The starting design is a 121-residue nanobody modelled against the bacterial hydrogenase maturation factor HypA. All structures here are computed, and each effect on binding comes from a calculated interface score rather than an experiment.

Target sequence: MHEISLVQNLLQQLRDIARENNASRVLRVTMLIGPLSGVVVDSFTFGFDILAREDDLFRDATLDIVVPSAIFRCSSCGHQEETDGERPECCAACGDRIIIAHGGDDLILQQVEME

Starting nanobody: QVQLVESGGGLVQAGGSLRLSCAASGYTSNIFMIGWFRQAPGKEREGVAAMSWDDDDTLYADSVKGRFTISRDKGKNTVYLQMDSLKPEDTATYYCAALVKLSDGSYVRQWGQGTQVTVSS

Residues are numbered sequentially along each chain, not by an antibody scheme. The nanobody lies across a target helix running from about D42 to L51. Its M33 (CDR1), F37 (framework), L99 and R109 (both CDR3) surround the target's F46, and R109 also forms a salt bridge with the target's D49. In CDR2, L59 covers the target's I4, I50 and L51, while S52 and D57 meet its N-terminal M1. At the edges, the binder's F32 and Y107 rest on the target's V40, and framework S63 hydrogen-bonds to the target's E54.

Every swap is in the binder. Each mutant is built on and compared with the reference, the best design so far.

## Mutant 1

T58→S, in CDR2, leaves computed binding about the same. Threonine only grazes the target's I4, and serine, a methyl group smaller, makes no lasting contact, so little is at stake. The starting design remains the reference.

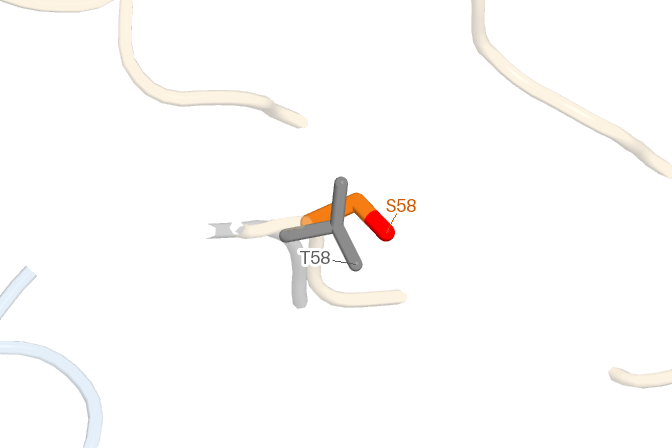
T58→S, with no target residue near enough to draw; close-ups show old side chains in gray, new ones in orange and target residues in blue. Each close-up shows one of several predicted models, with close polar atoms joined by dashes; the text follows the consensus of the predictions, so the two can differ.

## Mutant 2

L59→F in CDR2, with L99→I and R109→E in CDR3, is predicted to destabilize the complex. The swaps are dropped, and the pose is too uncertain to read new contacts. Glutamate replaces the partner of the target's D49 with a like charge, a plausible liability, though changes to two packing leucines may also contribute.

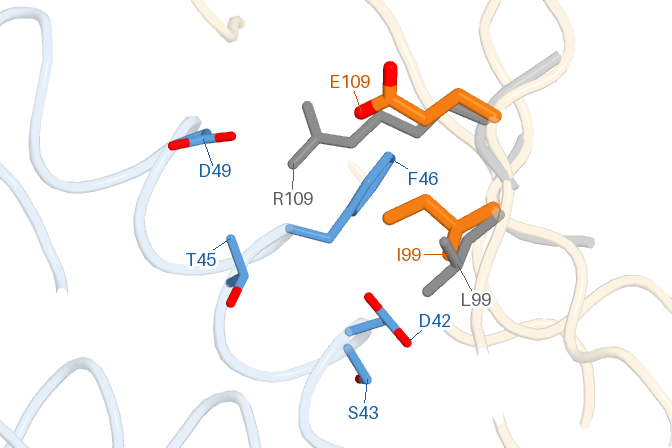
R109→E and L99→I laid onto the reference pose, beside the target's D42, S43, F46 and D49.

## Mutant 3

With R109→I alone, computed binding goes down, and the reference stands. Arginine lays its aliphatic stem against the target's F46 and pairs its charged tip with D49. No reliable pose emerges for isoleucine, but a short, neutral side chain cannot do both jobs.

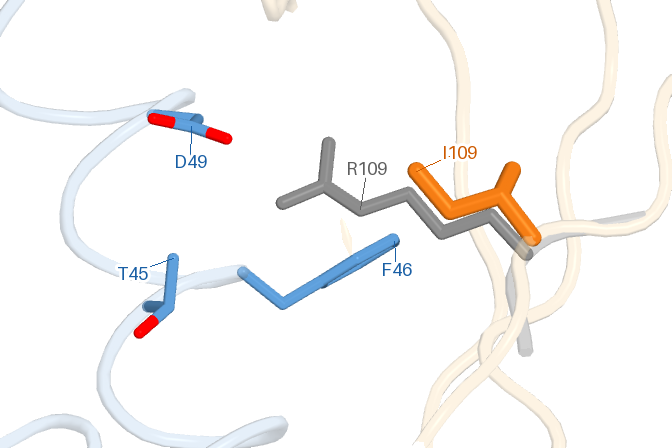
R109→I overlaid on the reference pose, near the target's T45, F46 and D49.

## Mutant 4

G35→D in CDR1, D57→Q and Y107→Q make the modelled interaction much weaker and are discarded. The new contacts are unresolved. Aspartate brings charge to a spot that brushes the target's F46, while the glutamines replace a backbone hydrogen-bond partner of its M1 and a ring lying on its V40 and D42. Any of these could be costly.

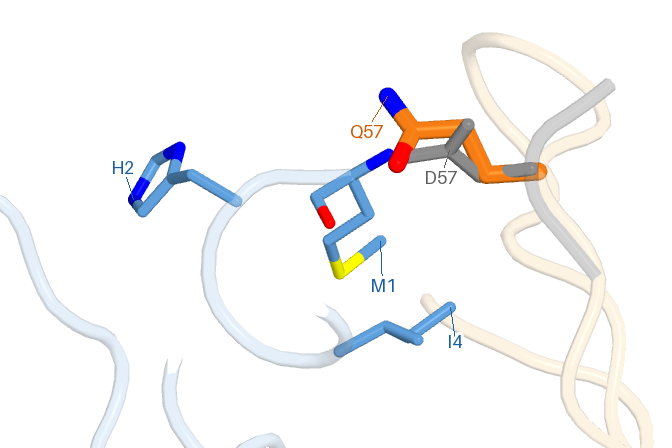
D57→Q placed on the reference pose, by the target's M1, H2 and I4.

## Mutant 5

G35→L is expected neither to help nor to hurt, so it is not kept. Leucine presses against the target's F46, which glycine hardly reaches, and the pose shifts. The binder's L59 now meets F46, its D62 reaches the target's E54, and its R109 pairs with the target's D42. However, the binder's M33 leaves F46, and its F32 leaves the target's M1 and S43. Gains and losses appear to cancel.

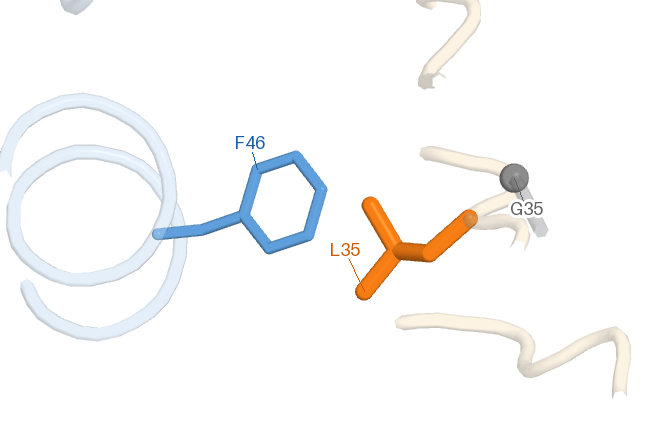
G35→L beside the target's F46, with the old binder laid onto the new pose.

## Mutant 6

R109→M is inferior by the score and is set aside. Its placement is uncertain. Methionine is long and flexible enough to imitate arginine's stem, yet cannot form the salt bridge to the target's D49. With the isoleucine and glutamate mutants, this suggests that the positive charge matters.

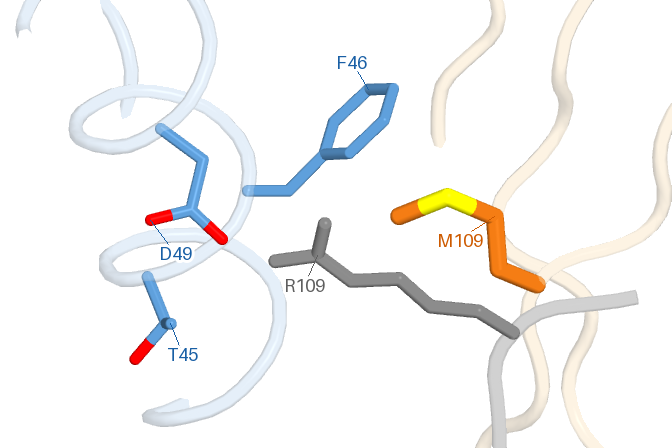
R109→M with the target's T45, F46 and D49.

## Mutant 7

Combining A50→V and D57→Y in CDR2 with Y107→R sends computed binding sharply down. None is retained, and the model settles on no clear pose. Valine adds bulk where alanine skims the target's F46 and I50, tyrosine enlarges the residue beside its M1, and arginine removes the ring over its V40. This mutant cannot separate their effects.

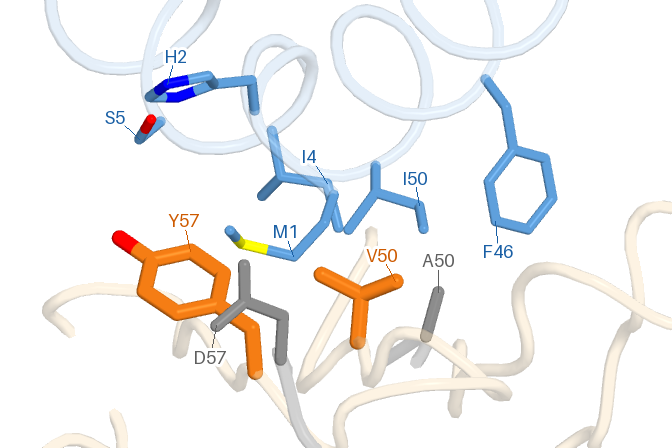
D57→Y and A50→V near the target's M1, H2, I4, F46 and I50.

## Mutant 8

Y107→R by itself is predicted to destabilize the complex greatly, so tyrosine stays. This swap could account for the previous result. Arginine might seem a natural partner for the target's D42, but no dependable pose supports that pairing. Since the glutamine-bearing mutant also fares badly, the flat ring against the target's V40 and D42 is probably what counts.

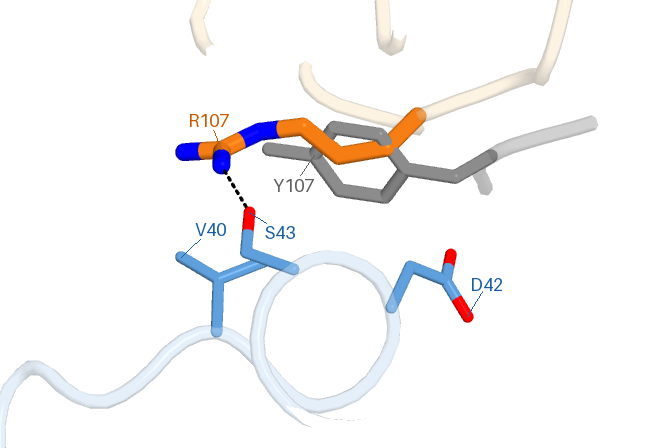
Y107→R with the target's V40, D42 and S43.

## Mutant 9

The modelled interaction gets much weaker with G35→S, which is rejected. Without a trustworthy pose, contacts cannot explain so large an effect. Size alone is unlikely, because leucine is tolerated. A polar group beside the target's F46 may be the trouble, which would also fit the aspartate in mutant 4.

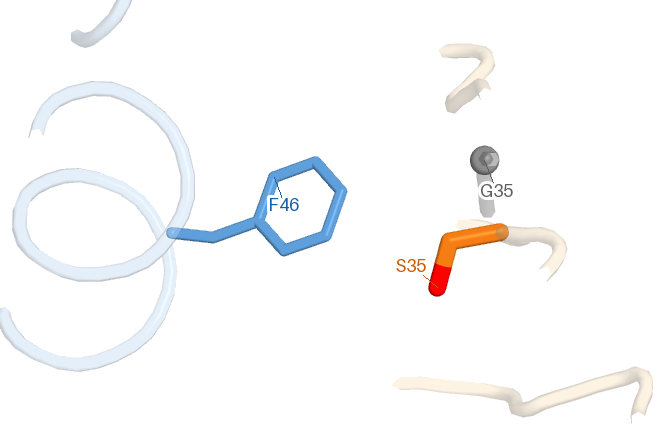
G35→S next to the target's F46.

## Mutant 10

D55→G and D57→V in CDR2, together with L99→F, are expected to hurt and go no further. The pose is in doubt. Both aspartates lie near the target's M1, and leucine fits against its D42, S43 and F46. Lost polar groups or crowding by the larger ring could be responsible.

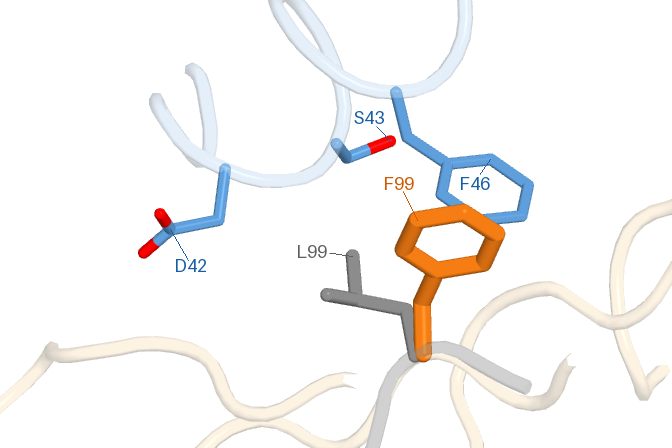
L99→F superimposed on the reference pose, against the target's D42, S43 and F46.

## Mutant 11

F32→L, A50→N and L59→Y give a design that is far inferior by the score, leaving the reference unchanged. No convincing pose is found. Leucine shrinks the contact surface offered to the target's M1, V40 and S43, while asparagine and tyrosine bring polar groups toward the hydrophobic patch around its I50. Burying those groups may be unfavorable, but no swap is isolated.

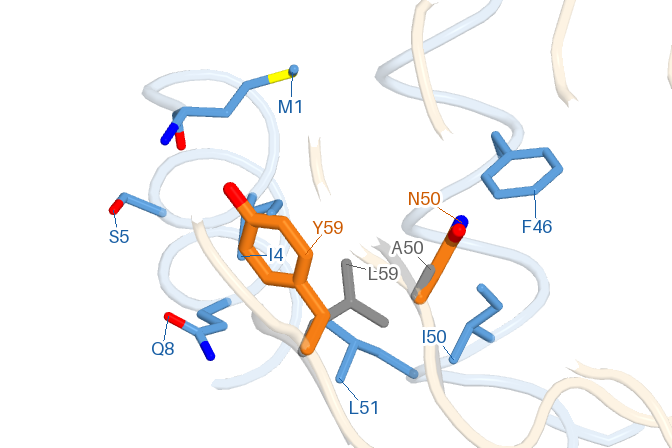
L59→Y and A50→N laid onto the reference pose, near the target's I4, F46, I50 and L51.

## Mutant 12

With S52→Y, computed binding goes up, and this mutant becomes the reference. Serine touches only the target's M1. Tyrosine lies against H2 and I4 and hydrogen-bonds to E3, including its backbone. The binder's D55 and D57 now engage the target's H2, while its F32 and M33 lose M1 and its D57 loses the hydrogen bond there. A large ring with a polar tip seems well suited to the start of this helix.

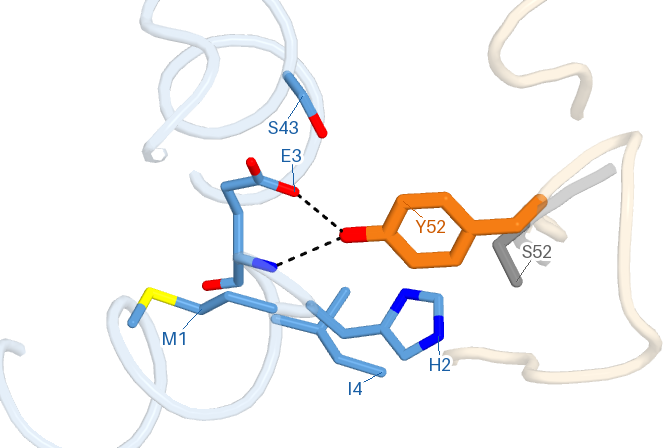
S52→Y among the target's M1, H2, E3, I4 and S43.

## Mutant 13

M33→S, with A97→I and L99→M in CDR3, is expected to hurt badly and is abandoned. All three positions border the target's F46. Serine removes hydrophobic surface, isoleucine adds bulk, and methionine changes shape. Disturbed packing around that ring is a reasonable guess, although the pose is too unsure to confirm it.

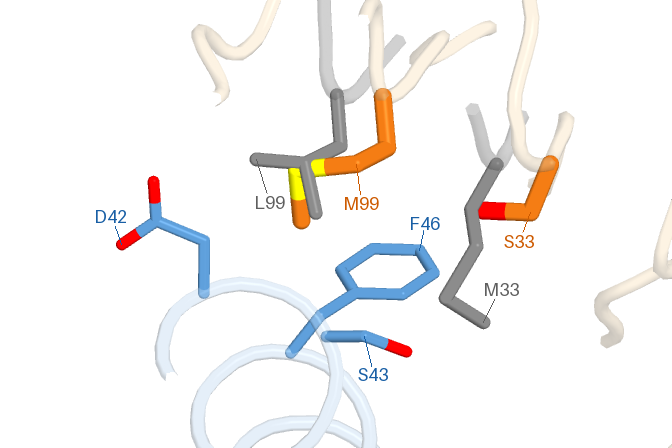
L99→M and M33→S around the target's D42, S43 and F46.

## Mutant 14

L59→I makes no appreciable difference to computed binding and is not adopted here. Isoleucine covers the same target residues as leucine: I4, I50 and L51. This patch appears to accept either aliphatic shape.

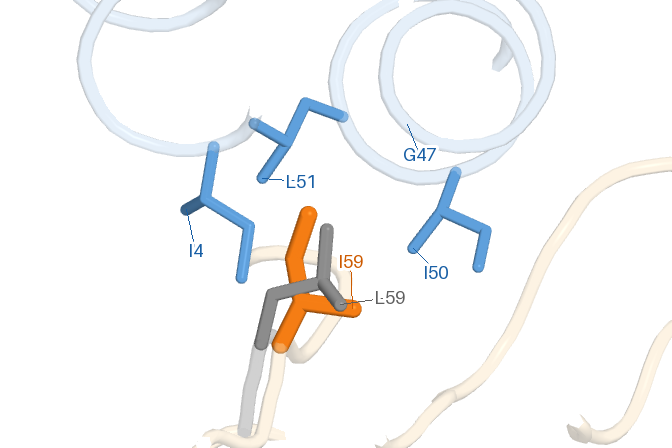
L59→I facing the target's I4, G47, I50 and L51.

## Mutant 15

F32→R, Y52→S and D55→G leave the modelled interaction about as strong as before, so the reference holds. Serine and glycine give up their contacts with the target's H2, E3 and I4. Arginine, however, keeps V40, reaches M1, forms a salt bridge with E3 and hydrogen-bonds to S43. The binder's M33 and D57 also return to the target's M1. These contacts may offset the missing tyrosine.

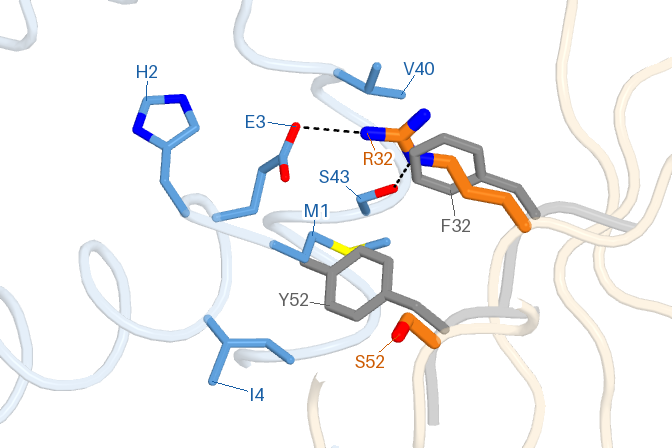
F32→R and Y52→S with the target's M1, H2, E3, I4, V40 and S43.

## Mutant 16

F32→N, L59→I and L99→I are predicted to stabilize the complex, and all three enter the new reference. Asparagine trades packing on the target's V40 and S43 for a hydrogen bond to S43. The binder's I59 adds the target's G47 to its contacts, while its I99 keeps D42 and F46 but releases S43. Since L59→I alone is neutral, the gain presumably involves the other swaps or their combination.

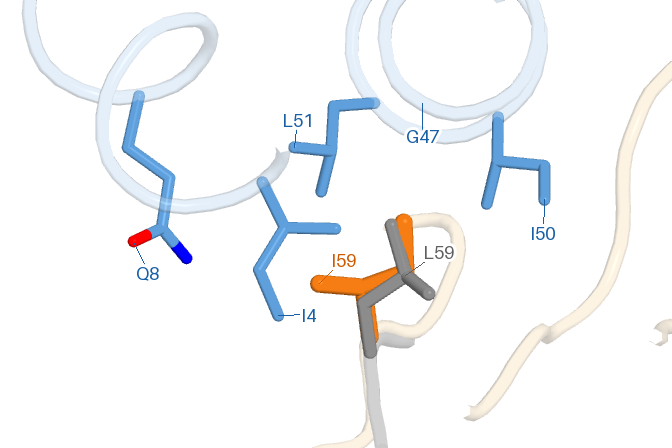
L59→I with the target's I4, Q8, G47, I50 and L51.

## Mutant 17

Y52→N lowers computed binding, so tyrosine is kept. Asparagine scarcely reaches the target's H2 and I4 and loses the hydrogen bonds to E3 and the I4 backbone. The binder's D55 also stops packing against the target's H2. Like serine, asparagine seems too short for this role.

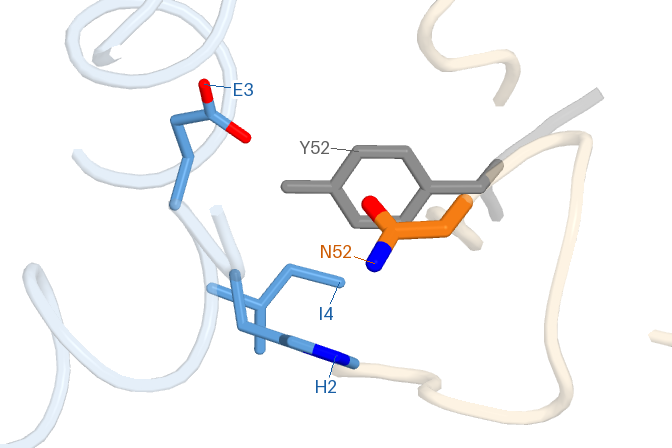
Y52→N beside the target's H2, E3 and I4.

## What the target wants

The best design overall is mutant 16, carrying F32→N, S52→Y, L59→I and L99→I. Its computed binding is far above the start's, though its modelled interface is only moderately certain.

Final nanobody: QVQLVESGGGLVQAGGSLRLSCAASGYTSNINMIGWFRQAPGKEREGVAAMYWDDDDTIYADSVKGRFTISRDKGKNTVYLQMDSLKPEDTATYYCAAIVKLSDGSYVRQWGQGTQVTVSS

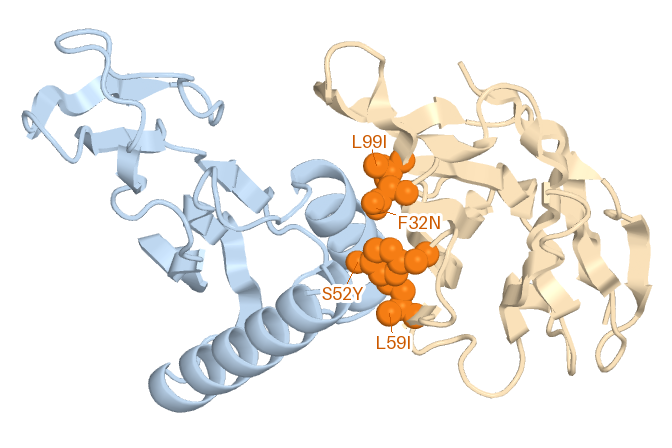
The whole final complex, with the target pale blue, the binder pale orange and side chains that differ from the start as orange spheres.

The predictions favor a hydrophobic center: the binder's M33, F37 and I99 around the target's F46, with leucine or isoleucine at 59 over its I4, I50 and L51. At the rim, they favor tyrosine at 52 for the start of the target's first helix, tyrosine at 107 over its V40 and D42, and arginine at 109 for its D49. Position 32 can be polar and hydrogen-bond to the target's S43, though that evidence comes only from combined swaps.

They argue against removing the positive charge at 109, replacing the ring at 107, shortening 52 without compensation, or placing a polar group at 35. Aromatics at 59 or 99 and replacements for D57 also merit caution, but appear only alongside other swaps.